The target is Activator of Hsp90 ATPase homologue 1/2-like C-terminal domain-containing protein, from Mesorhizobium.

Target sequence: MTDQTIDTPTNDPVIIITRTFDAPRALMFKLFTDPYHLVRFWGPEGSTYPVCEMDVRPGGQWRLTMRFADGSEYPTNSVYLEIAPPERIVYRDAPLDRSQWQDTLPPSDMVTTILFEDAGGKTRIVANIRANSIAARDMAVKMGFGQMVMASYGRLEAYLKTL

Starting minibinder: MTEDEVIDELADALVALLDGDPDAEERADRLLREAFRVSGLPADPNDVGGVSDESGSDIAPLMIKVRIQVRRRLRAQ

In silico complex, binder last:
Amino acid sequence: MTDQTIDTPTNDPVIIITRTFDAPRALMFKLFTDPYHLVRFWGPEGSTYPVCEMDVRPGGQWRLTMRFADGSEYPTNSVYLEIAPPERIVYRDAPLDRSQWQDTLPPSDMVTTILFEDAGGKTRIVANIRANSIAARDMAVKMGFGQMVMASYGRLEAYLKTL
Amino acid sequence: MTEDEVIDELADALVALLDGDPDAEERADRLLREAFRVSGLPADPNDVGGVSDESGSDIAPLMIKVRIQVRRRLRAQ
């Protein structure tokens, strides 16, 4: 049984997903910041990634286009806000320039903080996904964002066993 | 409803919600429950822990299609 948890506090517009992985923080951080590794666990199974460009520094852009089996594509353009190896990544899932939001859907303006906590040589990942309002957080949950993140973490666990 | 109808209707509701229509939330909730139903998932959409690792991200393909339709509508504005 996995130790994965999800929390949606009543009075704070966040989704908090926690899971412990059997790997040290340096490796886990590398997997989340290297496009070679990221595309092997991120997103639904069977997806391909015609674009995965990651400028991993504060202000750098992360451009990711996911292609599904039916040929449909979902482009995203995020901006890194903080990079603190090996313990923290912060990114915003929309461009800072609102005139570009029509090209980066959904225009949710969510901010994700990924914490990599040392847990006796393992890594406890805490993902904090902050929306602009409780309603926006609840909509993200309704659209299955939590399920997609938790499924990605399941794939990440399987991927770790191949390394 | 068909999968295509759910995608179109939910995209309309989400655009309305993004535009600040307070009545759109109830419509989006109803349509999201329908999305789970047409996908064959037993779901309270508010229960994010109900999908097994074996079944994976079963709702994700449908919801990504919804996002694509939302993008198209926003580009047309």

All structures and binding effects here are model predictions, so experiments might show something different.

## Mutant 1

Q: The starting binder has no reliably placed contacts. What does P61E, in its third helix, do?

A: Predicted binding is much stronger, and the mutation is kept. E61 rests against target P44 and F68. Removing proline probably lets the helix form properly.

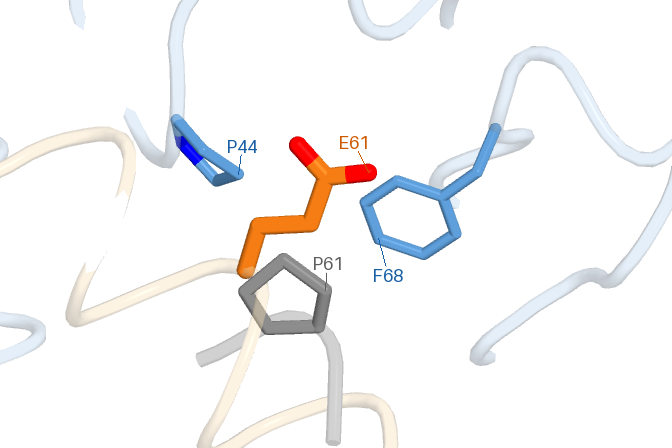
P61E beside target P44 and F68, with the old side chain gray, the new one orange and target residues blue. Dashes in these pictures mark polar contacts in a single prediction; the text goes by what most predictions agree on, which may be fewer bonds.

## Mutant 2

Q: Binder F36, in helix 2, grazes target Q147. How does F36V fare?

A: The calculation strongly disfavors it. Valine makes no lasting contact, and helix 3 loses contacts with target M143 and M148. The ring may brace the binder's fold.

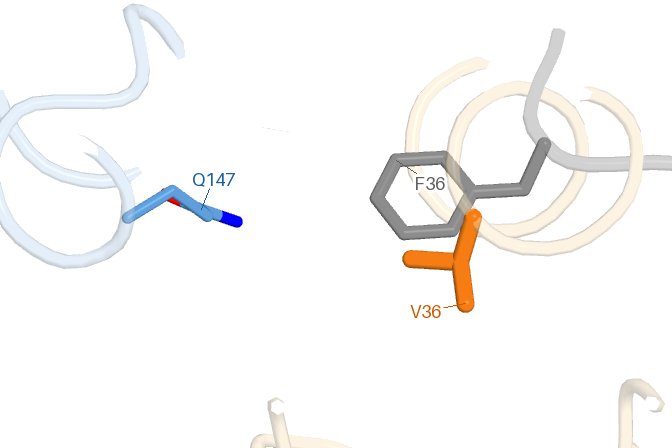
F36V near target Q147.

## Mutant 3

Q: What follows from L32A, where the helix 2 leucine only brushes target K142?

A: Predicted binding is weaker. Alanine still brushes K142, but binder L14, L17 and L18 lose their hold on target K142 and M139, suggesting that leucine helps position helix 1.

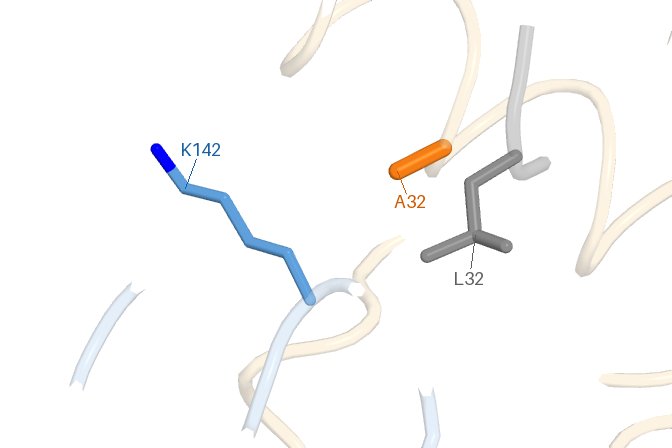
L32A beside target K142.

## Mutant 4

Q: Binder R71, in helix 3, lies against target Y74 and D103 and hydrogen-bonds to the P75 backbone. What about R71A?

A: It is heavily disfavored by the calculation. The binder shifts, and alanine meets target P106 instead. Arginine's reach and hydrogen bond likely help seat this helix.

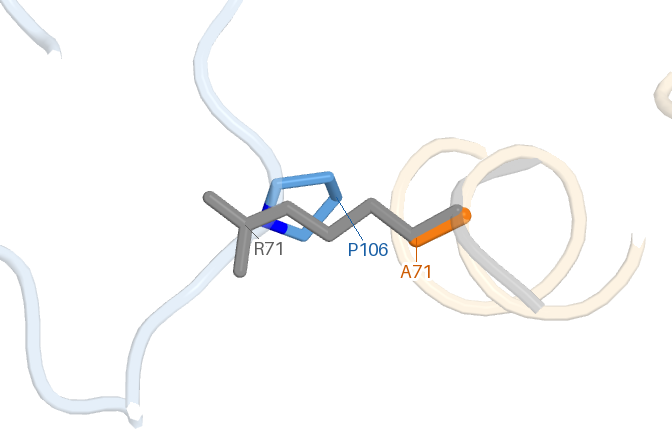
R71A near target P106, with the old binder overlaid on the new pose.

## Mutant 5

Q: Binder D29, in helix 2, forms a salt bridge with target K142. What does D29E do?

A: Predicted binding is much weaker. The bridge survives, but helix 1 loses contacts with target K142 and M139. The longer side chain may hold the lysine in a less useful position.

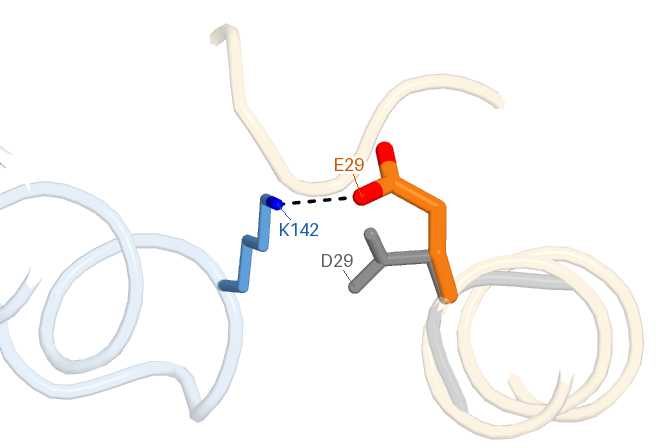
D29E and target K142, with the old binder overlaid on the new pose.

## Mutant 6

Q: In helix 3, binder R67 contacts target Y74, M143 and F145 and hydrogen-bonds to the M143 backbone. How does R67G compare?

A: The calculation disfavors it by a wide margin. The binder moves, and glycine merely skims target L105. Lost packing and a floppier helix could both contribute.

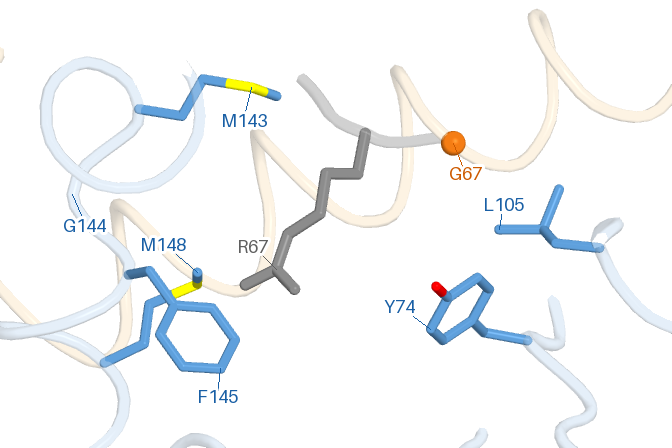
R67G among target Y74, L105, M143 and F145.

## Mutant 7

Q: In helix 3, binder G56 grazes target A151, and binder I59 contacts target Q147. What does G56F+I59L give?

A: Much weaker predicted binding results. In an altered pose, F56 meets target G43, P44, M148 and A151, while L59 meets M148. Binder helix 1 loses contacts with target K142. Neither mutation can be blamed separately.

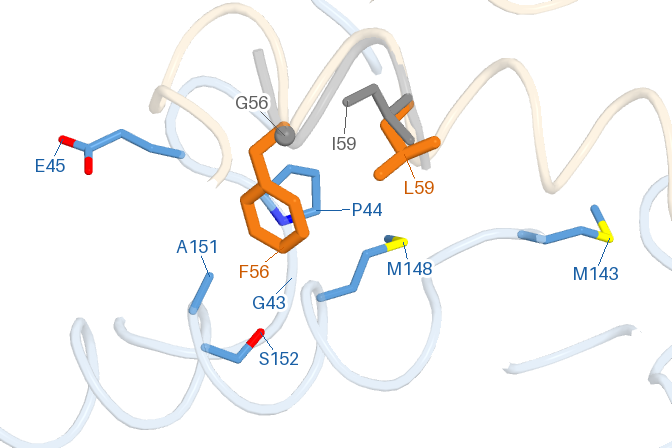
G56F+I59L near target P44, M148 and A151, with the old binder overlaid on the new pose.

## Mutant 8

Q: Binder I64, in helix 3, nestles among target P44, M66, F68, Y74 and M148. What happens with I64T?

A: Predicted binding is far weaker. Threonine reaches only F68 and Y74, and is probably too small and polar for this hydrophobic pocket.

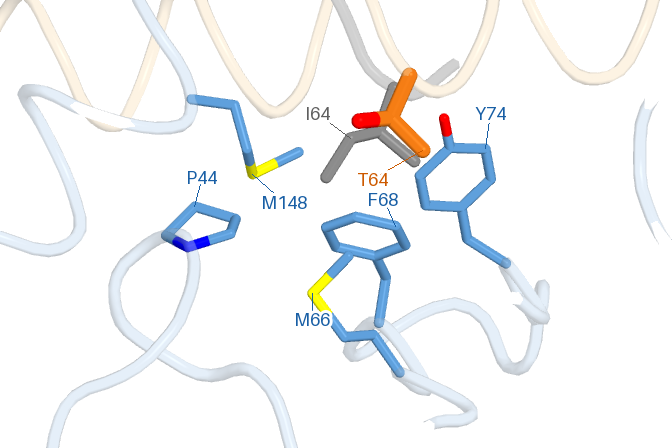
I64T among target P44, M66, F68, Y74 and M148.

## Mutant 9

Q: G49, in a binder loop, lightly touches target I6. How does G49F fare?

A: The calculation disfavors it. The ring contacts target I6, V141 and M150, but binder V48 and V51 lose I6 and M150 respectively. It seems to displace its neighbors.

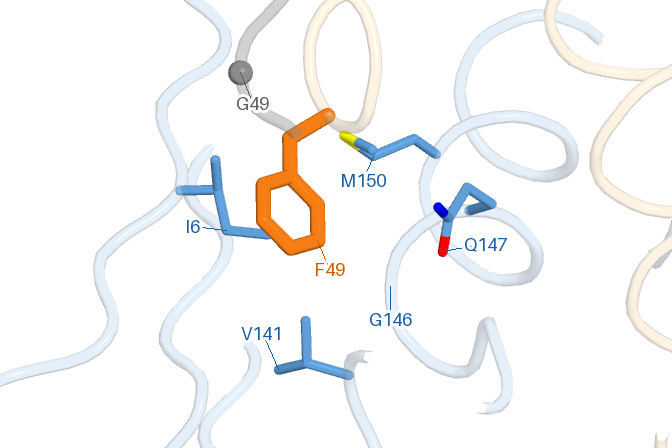
G49F beside target I6, V141 and M150.

## Mutant 10

Q: What does I64M do where isoleucine contacts target P44, M66, F68, Y74 and M148?

A: Predicted binding is weaker. Like threonine, methionine retains only F68 and Y74, suggesting that shape matters as well as hydrophobicity.

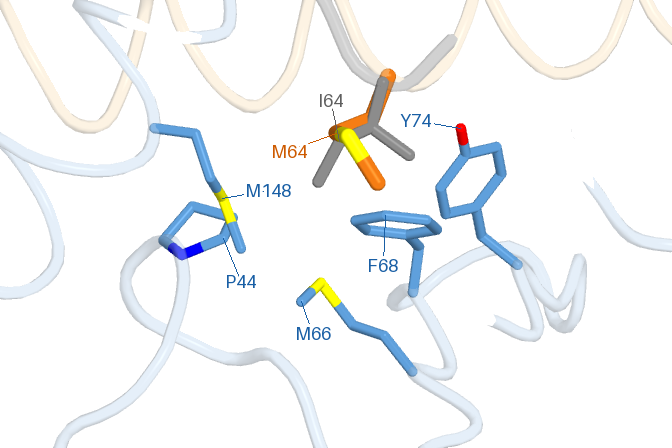
I64M among target P44, M66, F68, Y74 and M148.

## Mutant 11

Q: D29T replaces the aspartate paired with target K142. What is the effect?

A: It is disfavored by the calculation. Threonine hardly reaches K142, and helix 1 loses contacts too. The missing salt bridge is a likely cause.

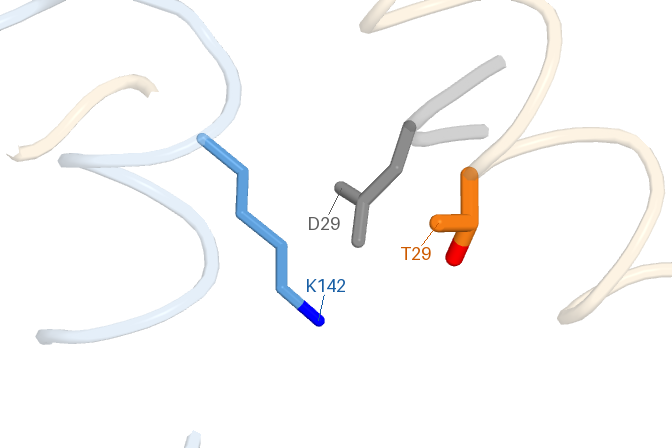
D29T beside target K142.

## Mutant 12

Q: Binder L18, in helix 1, leans on target M139. What about L18Y?

A: Predicted binding becomes much weaker. Tyrosine meets target A136 as the binder shifts, and binder E61 nears the like-charged target D70. The ring may be too bulky for leucine's place.

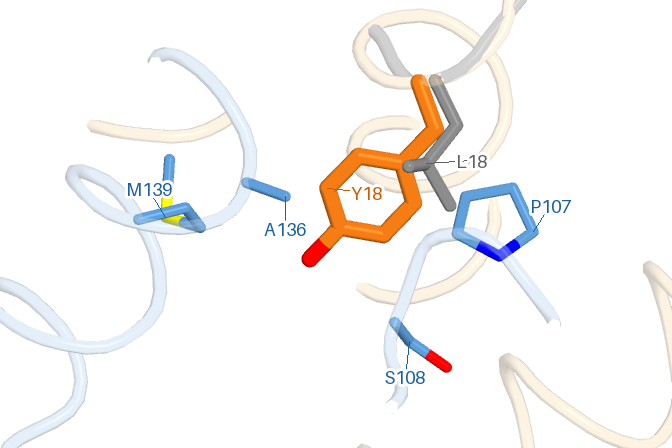
L18Y near target A136 and M139, with the old binder overlaid on the new pose.

## Mutant 13

Q: How does D29S fare at the salt bridge to target K142?

A: The calculation strongly disfavors it. No reliable pose emerges, so contacts cannot explain the result. Together, the substitutions here suggest that aspartate's charge and length both matter.

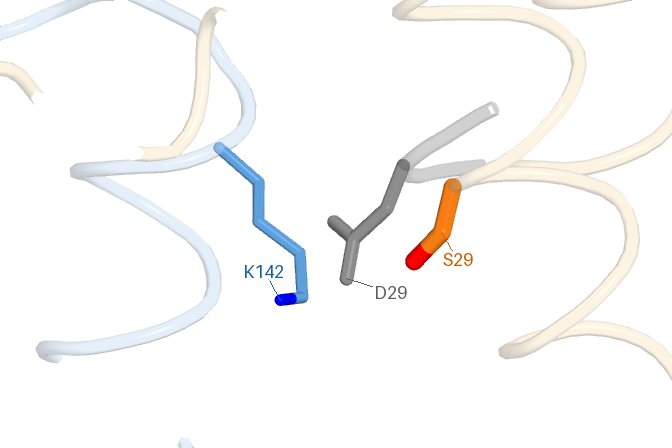
D29S with target K142.

## Mutant 14

Q: Binder D53, in helix 3, forms a salt bridge with target R19, touches G154 and lies near the like-charged E157. Binder G56 grazes target A151. What does D53S+G56F do?

A: Predicted binding is far weaker. F56 contacts target M150 and A151, while S53 only skims G154 and R155. Losing the bridge may be costly, though D53S is not tested alone.

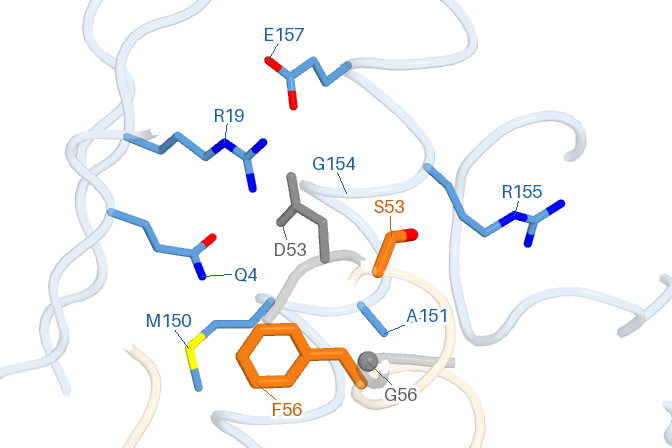
D53S+G56F near target R19, M150, A151 and G154.

## Mutant 15

Q: In helix 2, binder A28 has no stable target contact, and L32 brushes target K142. How does A28I+L32A compare?

A: The calculation favors the pair, making this the best design so far. I28 reaches target M139, and A32 settles against K142 in a shifted pose. Since L32A alone is disfavored, the added hydrophobic contact from A28I probably makes the difference, at least alongside A32.

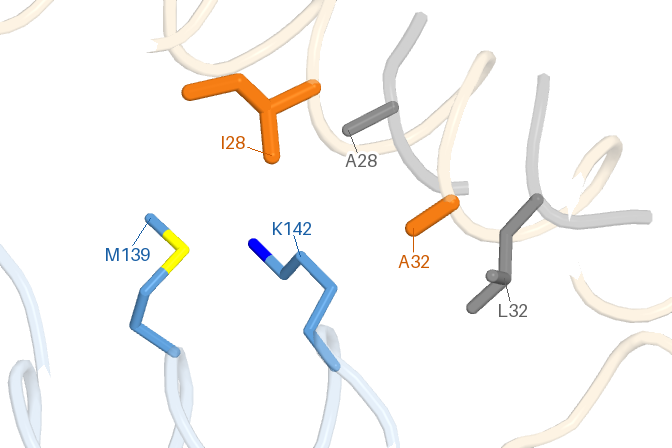
A28I+L32A beside target M139 and K142.

## Mutant 16

Q: Binder A60, in helix 3, sits against target P44 and M148. What does A60W change?

A: Predicted binding is about the same, so alanine stays. Tryptophan adds target G43, M66 and S152, but packing lost at binder L14, D53 and I59 may offset this.

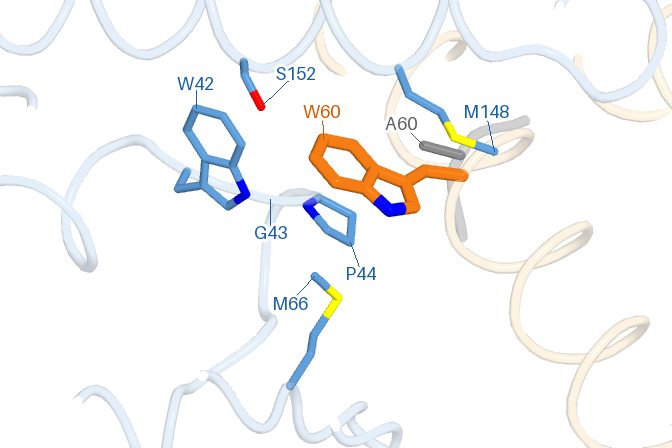
A60W among target G43, P44, M66, M148 and S152.

## Mutant 17

Q: Binder G56 now grazes target Q147 and A151. What does G56F do alone?

A: Predicted binding is much stronger, and the mutation is kept. The ring contacts target Q4, Q147, M150 and A151, plausibly filling empty space, and binder V48 gains a backbone hydrogen bond to target Q4. The earlier pairs containing G56F each carry another mutation and lack A28I+L32A; either difference could explain the contrast.

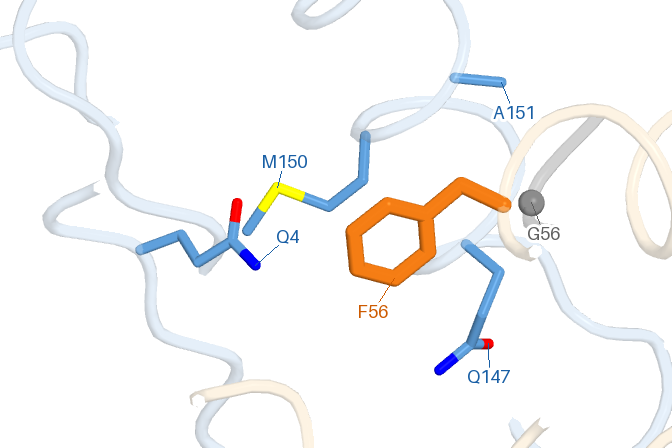
G56F among target Q4, Q147, M150 and A151.

## Mutant 18

Q: Binder F36 now rests on target Q147. What follows from F36P?

A: It is strongly disfavored by the calculation. Proline holds no steady contact, and binder P45 loses its backbone hydrogen bond to target Q147. As with valine, the ring's support is probably missed, and proline may also distort helix 2.

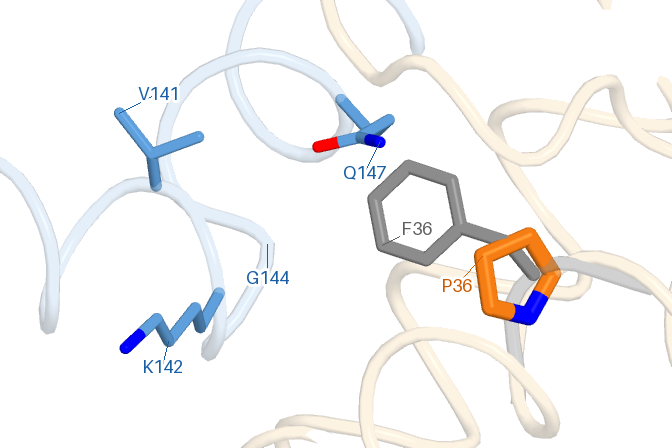
F36P near target V141, K142, G144 and Q147.

## What the target wants

The best design overall carries A28I+L32A+G56F+P61E, and its predicted binding is much stronger than that of the start.

Final sequence: MTEDEVIDELADALVALLDGDPDAEERIDRLAREAFRVSGLPADPNDVGGVSDESFSDIAELMIKVRIQVRRRLRAQ

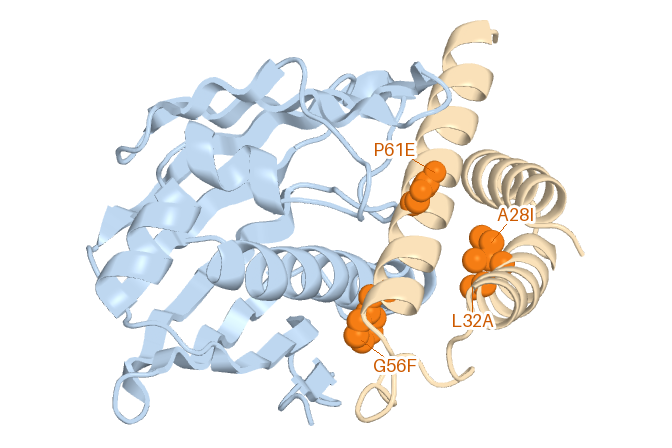
The final complex, with the target pale blue, the binder pale orange and side chains that differ from the start as orange spheres.

The predictions favor an interface centered on binder helix 3: isoleucine at 64 in the pocket around target F68 and Y74, phenylalanine at 56 against target M150 and A151, glutamate over proline at 61, and long arginines at 67 and 71. Binder D53 keeps its salt bridge to target R19.

Elsewhere on the binder, they favor aspartate at 29 for target K142, isoleucine at 28 for target M139 together with alanine at 32, phenylalanine at 36 and leucine at 18.

They disfavor trimming the arginines, reshaping binder I64, changing the length or charge of binder D29, and placing large rings at 18 or 49. Extra contacts at one position can cost contacts elsewhere, so each mutation needs judging in the design that carries it.